Review of a nanobody designed against an archaeal chagasin-domain protein

The starting nanobody covered a patch of strands and loops on its target, where charged side chains lay near a loop bearing a proline and a tryptophan. The target was a proteinase inhibitor I42 chagasin domain-containing protein from unclassified Theionarchaea, and the sequence used may be just one domain of it.

Target sequence: MSKINVKTKKEFTISLDASPTTGYTWEARFDETMLQLKEKMFEPHSSAIGGGGIETFTFIPAREGETDIIMHYKRPWEEKVVEEKKFQIFITE

Starting nanobody (VHH, 115 residues): QVQLVESGGALVQPGGSLRLSCAASGFTVRNHVMRWYRQAPGKEREWVAGMAPGGAPVSYEDSVKGRFTISRDDARNTVYLQMNSLKPEDTAVYYCNVLYPSSYWGQGTQVTVSS

Co-folded model of the target and the binder:
Amino acid sequence: MSKINVKTKKEFTISLDASPTTGYTWEARFDETMLQLKEKMFEPHSSAIGGGGIETFTFIPAREGETDIIMHYKRPWEEKVVEEKKFQIFITE
Amino acid sequence: QVQLVESGGALVQPGGSLRLSCAASGFTVRNHVMRWYRQAPGKEREWVAGMAPGGAPVSYEDSVKGRFTISRDDARNTVYLQMNSLKPEDTAVYYCNVLYPSSYWGQGTQVTVSS
């Protein structure tokens, strides 16, 4: 479990390897009272012949405290999660 | 602003049919993954069906395959769940969902299958 220290109202990012040509993408699960998901972007690797790249999620913390972000790698229209990553977020003023 | 409103839930007899509707606003349903979930009393919300952007492929939870059909009407920006051969175990609140890029949920519509 990764730990991230952040300030209220200051953007931070989580970046994860992805290969979306197969329909797989990261989906973020988080407490929307603690965090706002502002943006999800995909940037292909500079040599992205195979379709791989980085998915970057931009969050804005709404209030101080501790919360988790759980990232699921899956086809969003299917149930099966093929990879999971957990991030522990510590938010201070 | 993303909004989802479900309707069509009712009390029906076993073996009956219902069509649920999910009217969407603030985004175009064709361009996003649309999903149906359900929550029975005392249970966690469970996935029922999903539809990829563009309308295909679609996927279903095993216990509803062959009985439920997800579809949509792009002109009305509305997603449907046709439920046939309903069983008492289908009793639940049904929720529409979109990834945008986080999940947005409707308020749900109650389906009760009982004699």
């Amino acid at each position: 479990m990764s730990k991230i220290n952040v300030k209220t109202k200051k953007e931070f990012t989580i970046s994860l390897d992805a290969s979306p040509t197969t329909g797989y993408t990261w989906e973020a699960r988080f407490d929307e009272t603690m965090l706002q998901l502002k943006e999800k972007m995909f940037e292909p690797h500079s040599s992205a012949i195979g379709g791989g790249g980085i998915e970057t999620f931009t969050f804005i913390p709404a209030r101080e405290g501790e919360t988790d972000i759980i990232m699921h790698y899956k086809r969003p229209w299917e149930e099966k999660v093929v990879e999971e990553k957990k991030f522990q977020i510590f938010i201070t003023e | 602003q993303v909004q989802l409103v479900e309707s069509g839930g009712a009390l029906v007899q076993p073996g009956g049919s219902l069509r649920l509707s999910c009217a969407a606003s603030g985004f175009t349903v064709r361009n996003h993954v649309m999903r149906w979930y359900r929550q029975a009393p005392g249970k966690e919300r469970e996935w029922v069906a999903g539809m990829a952007p563009g309308g295909a492929p679609v996927s279903y939870e095993d216990s509803v395959k062959g009985r439920f059909t997800i579809s949509r009407d792009d002109a009305r920006n509305t997603v449907y769940l046709q439920m046939n051969s309903l069983k008492p175990e289908d009793t639940a609140v049904y929720y529409c969902n979109v990834l945008y890029p986080s999940s947005y949920w409707g308020q749900g519509t109650q389906v009760t299958v009982s004699s």

All structures and outcomes were computed rather than measured, with each effect judged by comparing predicted interfaces. Residues are numbered sequentially along each chain, not by an antibody scheme. Each candidate carried one swap in the binder and was compared with the baseline, the best design up to that point.

Candidate 1. Pro101Gly, in CDR3, underperformed the starting design in silico. The proline had rested against the target's Leu37 and Lys40, whereas glycine made no lasting contact. The binder's Ser102 also came away from target Phe30, although its Ser103 gained a hydrogen bond to target Glu27. With these neighbors in the loop, removing the proline ring apparently cost more than it returned.

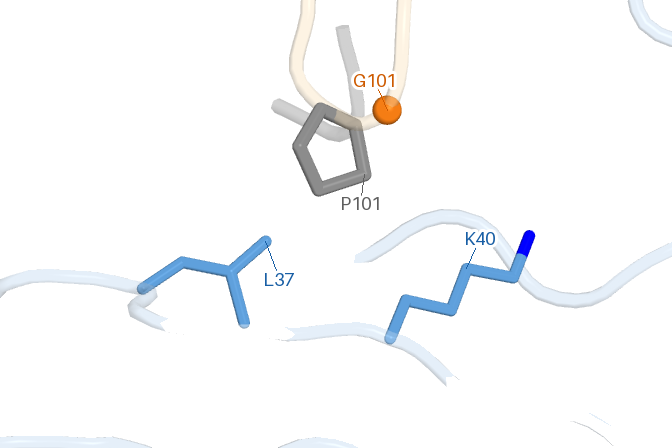
Pro101Gly near target Leu37 and Lys40, with the old side chain in gray, the new one in orange and target residues in blue. In every panel, a dashed line is a polar contact in that particular model; some don't hold up in repeat predictions, and the text doesn't count them.

Candidate 2. Ser102Asp, at the next CDR3 position, underperformed by a wide margin in silico. Serine had lain against the target's Phe30, but the aspartate variant could not be placed on the target with confidence. A charge may have been hard to accommodate beside that residue, particularly with the target's acidic Glu32 nearby.

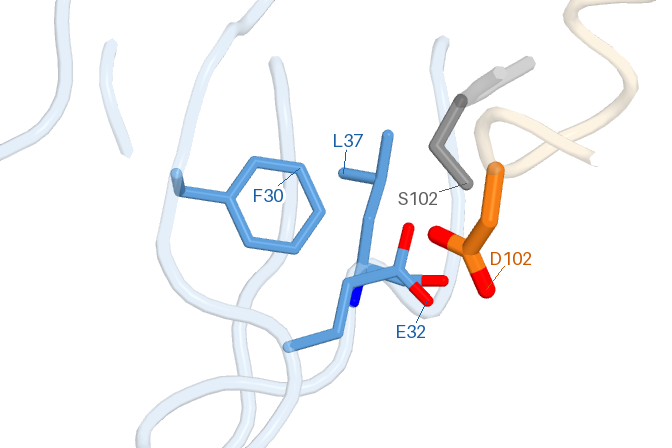
Ser102Asp laid onto the baseline pose, with target Phe30, Glu32 and Leu37.

Candidate 3. With Ser102Arg, the binder heavily underperformed in silico. A long, positive side chain replaced the serine beside target Phe30, and no reliable complex emerged. Since both charges had fared badly, the position probably needed something small and neutral.

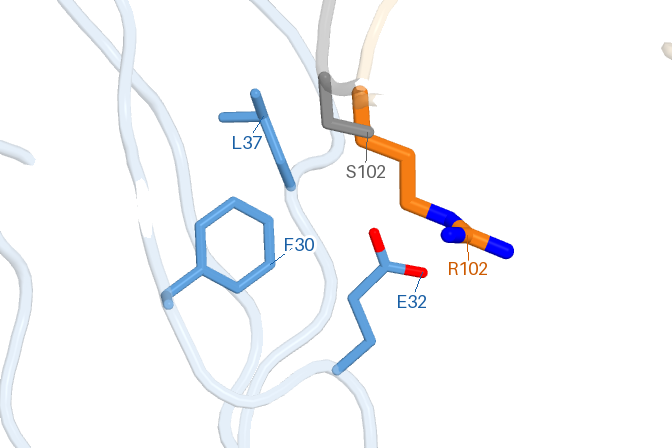
Ser102Arg placed on the baseline pose beside target Phe30, Glu32 and Leu37.

Candidate 4. Ala52Ser, in CDR2, greatly underperformed the baseline in silico. The alanine's methyl group had sat against the target's Trp77, and the serine variant had no dependable pose. Serine adds only a hydroxyl, but burying one against an aromatic ring without a hydrogen-bond partner can be costly, which may have been the trouble here.

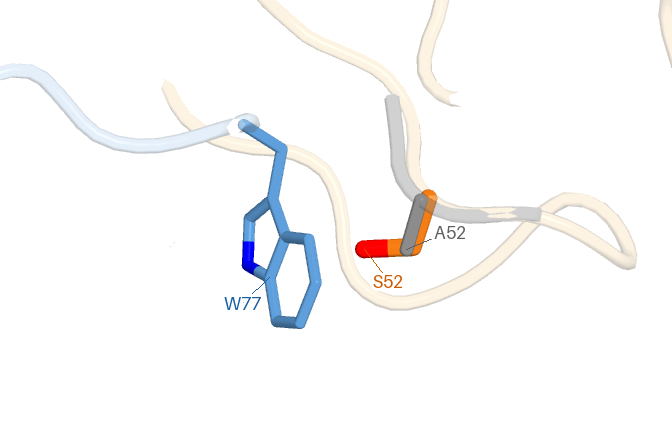
Ala52Ser overlaid on the baseline pose next to target Trp77.

Candidate 5. Arg35Asp, assigned to CDR1, underperformed severely in silico. The arginine had formed a salt bridge with the target's Glu27 and a hydrogen bond to the backbone of its Pro76, despite lying near the like charge of target Lys74. With aspartate, the binder's placement became uncertain. A short, acidic side chain could reproduce neither bond and would be expected to repel Glu27.

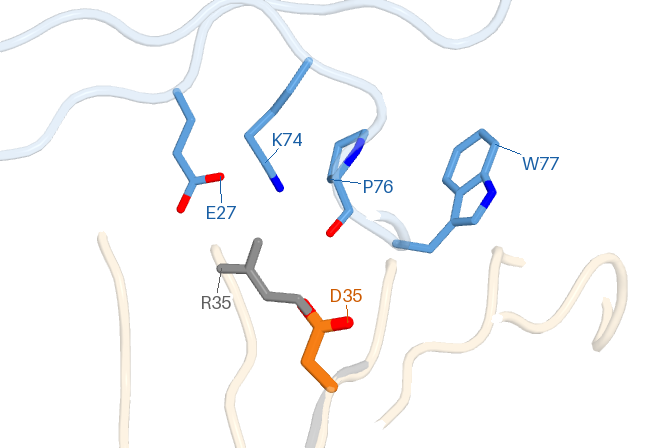
Arg35Asp laid onto the baseline pose among target Glu27, Lys74, Pro76 and Trp77.

Candidate 6. Pro101Tyr underperformed in silico. Where proline had touched the target's Leu37 and Lys40, tyrosine touched only Lys40, and the binder shifted on the surface. The larger ring seemed to fit this spot less well, so the starting design remained the baseline.

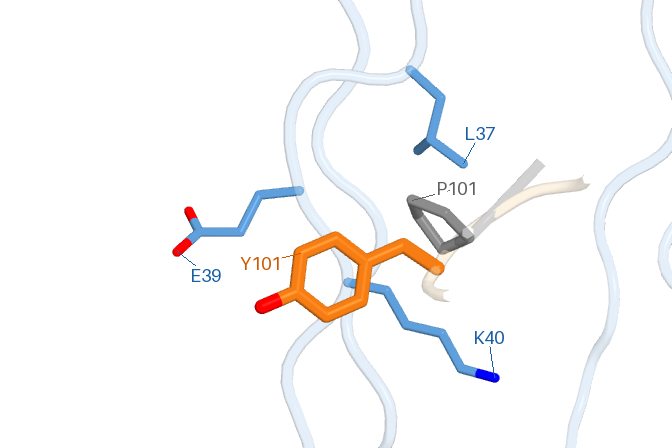
Pro101Tyr with target Leu37, Glu39 and Lys40.

Candidate 7. For Arg35Trp, the result in silico was a large underperformance. The salt bridge to target Glu27 disappeared and the binder took a different pose. There the tryptophan hydrogen-bonded to the backbone of the target's Pro20 and lay against its Pro20, Gly23, Thr25 and Pro76. These contacts belonged to another arrangement of the complex and apparently did not make up for the arginine's polar bonds.

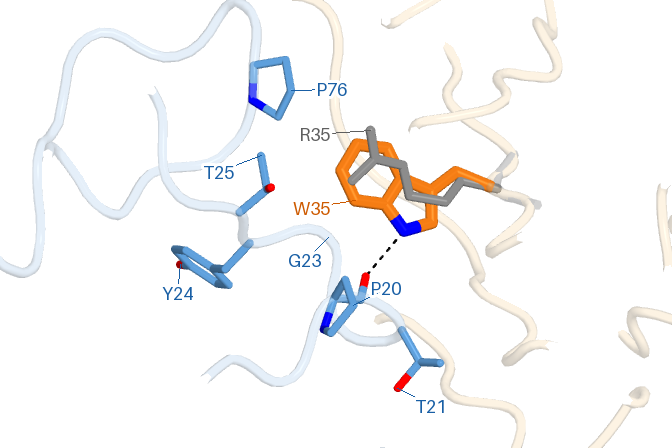
Arg35Trp, with the earlier binder laid onto the new pose, near target Pro20, Thr21, Gly23, Tyr24, Thr25 and Pro76.

Candidate 8. Gly50Thr, in CDR2, substantially underperformed in silico. Glycine had only grazed the target's Trp77, yet threonine left the complex without a trustworthy pose. The glycine may have mattered for the room it left, which a branched side chain would intrude upon.

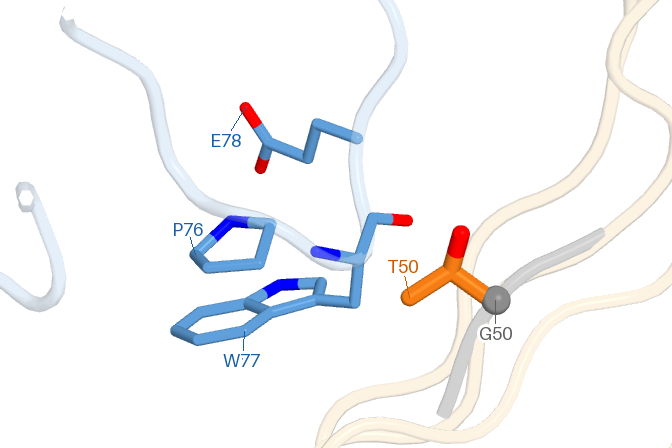
Gly50Thr placed on the baseline pose by target Pro76, Trp77 and Glu78.

Candidate 9. Tyr100Leu, in CDR3, outperformed the baseline in silico. Neither tyrosine nor leucine kept up any contact with the target, and the binder's Ser102 lost its packing against target Phe30. The contacts therefore did not explain the gain, though an effect on the loop's shape was possible. This design became the baseline, and Leu100 was carried forward.

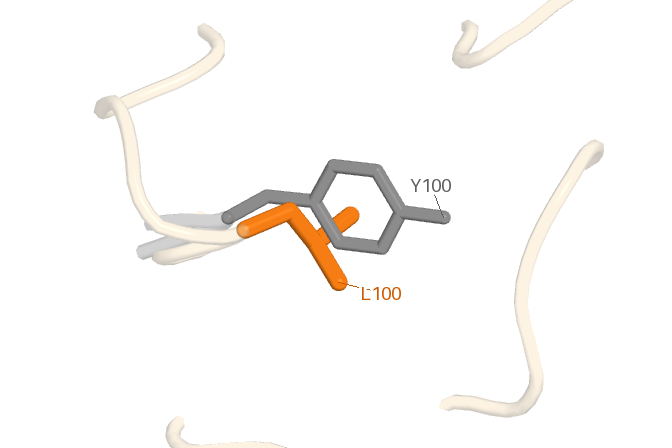
Tyr100Leu, with no target residue close enough to be drawn.

Candidate 10. Gly50Phe greatly underperformed the new baseline in silico. An aromatic ring replaced the glycine at the edge of target Trp77, and the binder could not be confidently positioned. Together with the threonine result, this suggested that added bulk was unwelcome here, whether polar or hydrophobic.

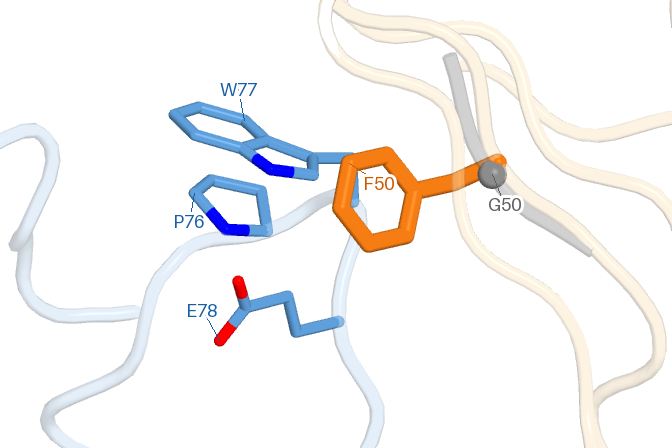
Gly50Phe overlaid on the baseline pose with target Pro76, Trp77 and Glu78.

Candidate 11. Ala52Ser, now combined with Leu100, underperformed by a wide margin in silico. Once more, exchanging the alanine that lay against target Trp77 left no reliable pose. The change in CDR3 had not made a hydroxyl acceptable at this CDR2 position.

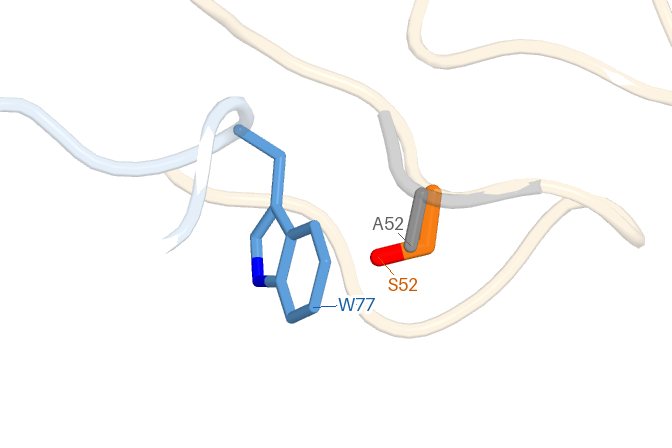
Ala52Ser laid onto the Leu100 baseline's pose beside target Trp77.

Candidate 12. With Ala52Ile, the design underperformed heavily in silico. Isoleucine kept the position nonpolar, yet the alanine's contact with target Trp77 gave way to an uncertain complex. Hydrophobicity alone was thus not enough. Serine and isoleucine are both larger than alanine, so a tight fit against the tryptophan could account for both results.

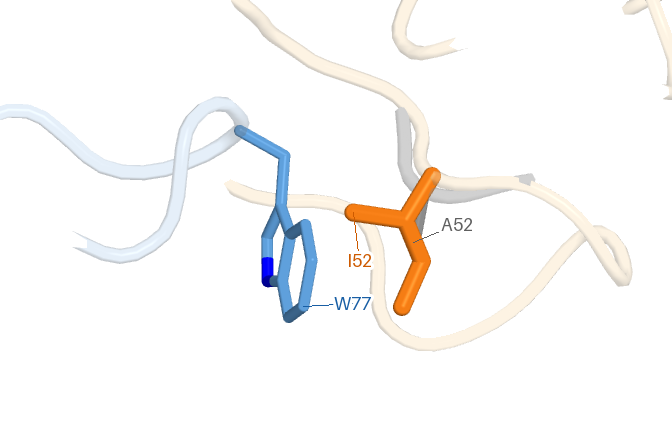
Ala52Ile placed on the baseline pose next to target Trp77.

Candidate 13. Arg35Glu severely underperformed the baseline in silico. Glutamate reaches farther than aspartate, but it could no more replace the arginine's bonds to target Glu27 and the Pro76 backbone, and no dependable pose was found. Any attraction to the target's Lys74 appeared to count for less than those bonds.

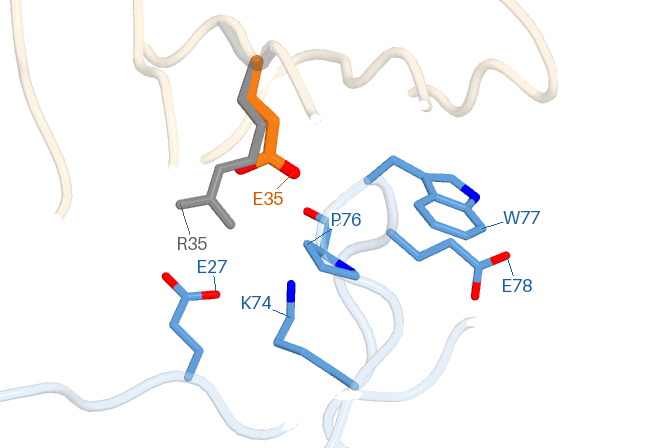
Arg35Glu overlaid on the baseline pose among target Glu27, Lys74, Pro76, Trp77 and Glu78.

Candidate 14. Pro101Gly, this time next to Leu100, outperformed the baseline in silico. The proline's contacts with target Leu37 and Lys40 were lost, the pose shifted, and the binder's Gly101 and Ser102 formed backbone-to-backbone hydrogen bonds with target Phe30. The binder's Leu99 moved from target Pro76 to target Arg29. Its Ser59 gained a hydrogen bond to the backbone of target Trp77 while leaving target Glu78, and its Val33 lost touch with Trp77.

Unlike proline, glycine has a backbone NH to donate and great freedom to turn, which plausibly let CDR3 line up with the target's main chain. The same swap had underperformed beside Tyr100 in candidate 1, so its benefit depended on the neighboring residue. The design with Leu100 and Gly101 became the baseline.

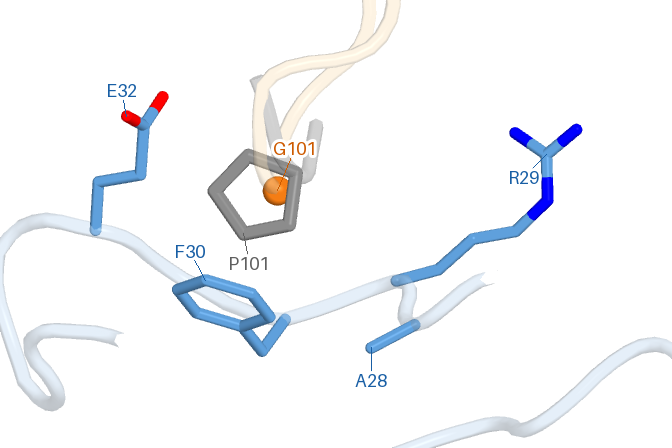
Pro101Gly, with the earlier binder laid onto the new pose, near target Ala28, Arg29, Phe30 and Glu32.

Candidate 15. Ala52Ser, added to Leu100 and Gly101, underperformed greatly in silico. With serine in place of the alanine against target Trp77, the complex again could not be modelled with confidence. The same outcome with each version of CDR3 pointed to a local requirement at the tryptophan.

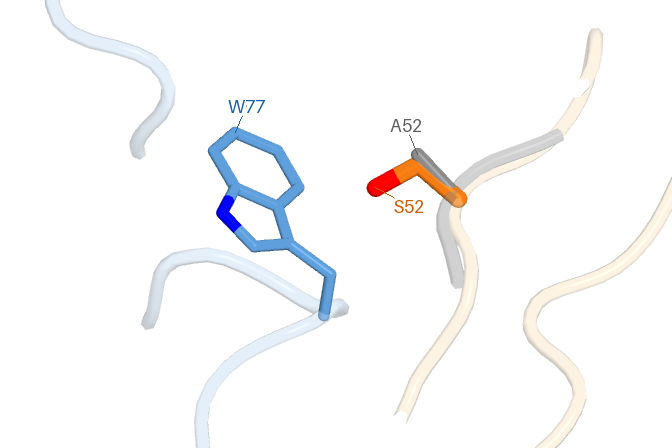
Ala52Ser laid onto the pose of the Leu100 and Gly101 baseline, beside target Trp77.

Candidate 16. Ser103Asp, in CDR3, outperformed the baseline in silico. Serine had only brushed the target's Arg29, whereas aspartate formed a salt bridge with it. The binder's Ser102 gained a hydrogen bond to target Glu32 and gave up one to the backbone of target Phe30, although their main chains stayed bonded. Pairing the nearby arginine with an opposite charge was the likeliest source of the gain. Asp103 joined Leu100 and Gly101 in the baseline.

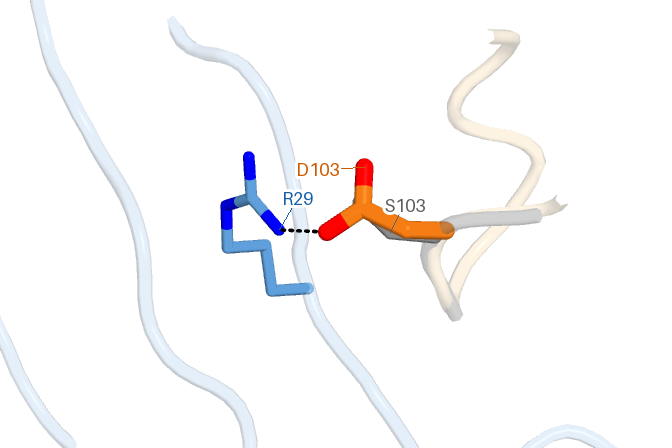
Ser103Asp with target Arg29.

Candidate 17. For Ser59Arg, in CDR2, the underperformance in silico was large. The serine had both rested on the target's Trp77 and hydrogen-bonded to its backbone, while the arginine variant had no trustworthy pose. Although target Glu78 offered an opposite charge nearby, arginine was probably too long to take over such a close-range role.

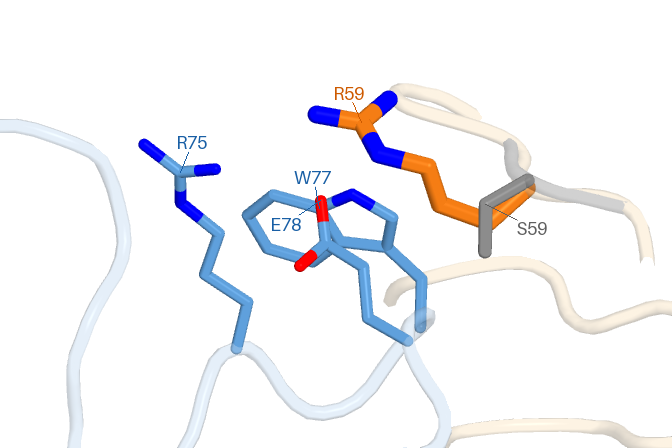
Ser59Arg placed on the baseline pose near target Arg75, Trp77 and Glu78.

Candidate 18. Pro53Ser, in CDR2, performed about the same as the baseline in silico. Neither residue made sustained contact with the target, consistent with a position outside the interface, even though it adjoined the binder's sensitive Ala52. The swap was not kept.

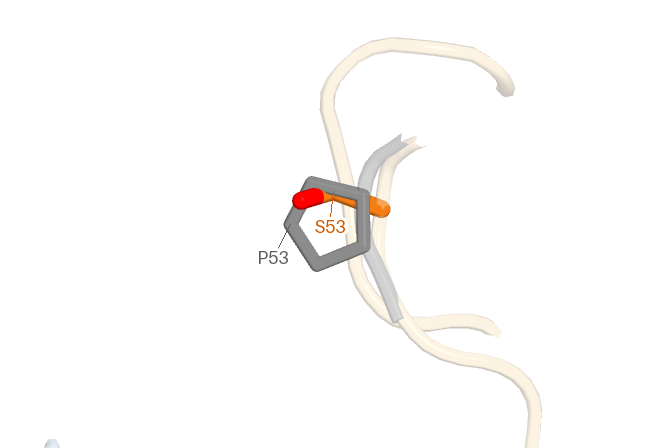
Pro53Ser, with no target residue near enough to be shown.

The best design overall was candidate 16, carrying Tyr100Leu, Pro101Gly and Ser103Asp. It far outperformed the starting nanobody in silico and its interface was predicted with confidence, though whether it really binds is unknown.

Final sequence: QVQLVESGGALVQPGGSLRLSCAASGFTVRNHVMRWYRQAPGKEREWVAGMAPGGAPVSYEDSVKGRFTISRDDARNTVYLQMNSLKPEDTAVYYCNVLLGSDYWGQGTQVTVSS

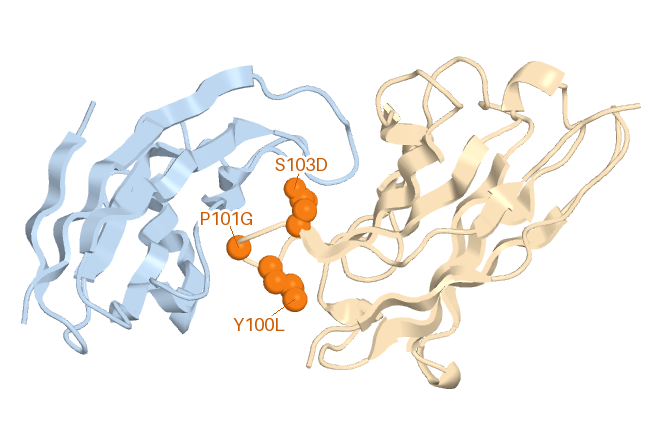
The whole final complex, with the target in pale blue, the binder in pale orange and the side chains that differ from the start as orange spheres.

The predictions favored a binder that held the target's loop from Pro76 to Glu79 with a close fit. The binder's Ala52, Pro57 and Ser59 lay against target Trp77, its Val33 against Pro76, and its framework Trp47 against Glu78 and Glu79. Of these, Val33, Trp47 and Pro57 were never varied. Near the target's tryptophan, small residues were preferred: glycine at binder position 50, alanine at 52 and serine at 59, with every larger replacement tried faring far worse. Position 35 called for arginine, which could bond to both target Glu27 and the Pro76 backbone.

In CDR3, the predictions favored following the target's stretch from Glu27 to Glu32. The binder's Leu99 covered target Glu27 and Arg29, while glycine at 101, helpful only once leucine was at 100, allowed backbone pairing with target Phe30. Binder position 102 suited a small, neutral serine, and 103 an acidic side chain facing target Arg29. That serine and the binder's Tyr104 both hydrogen-bonded to target Glu32. The changes to avoid, by these predictions, were added bulk around the target's Trp77, an acid or tryptophan at binder position 35, and, as tested in the starting loop, tyrosine at 101 or either charge at 102.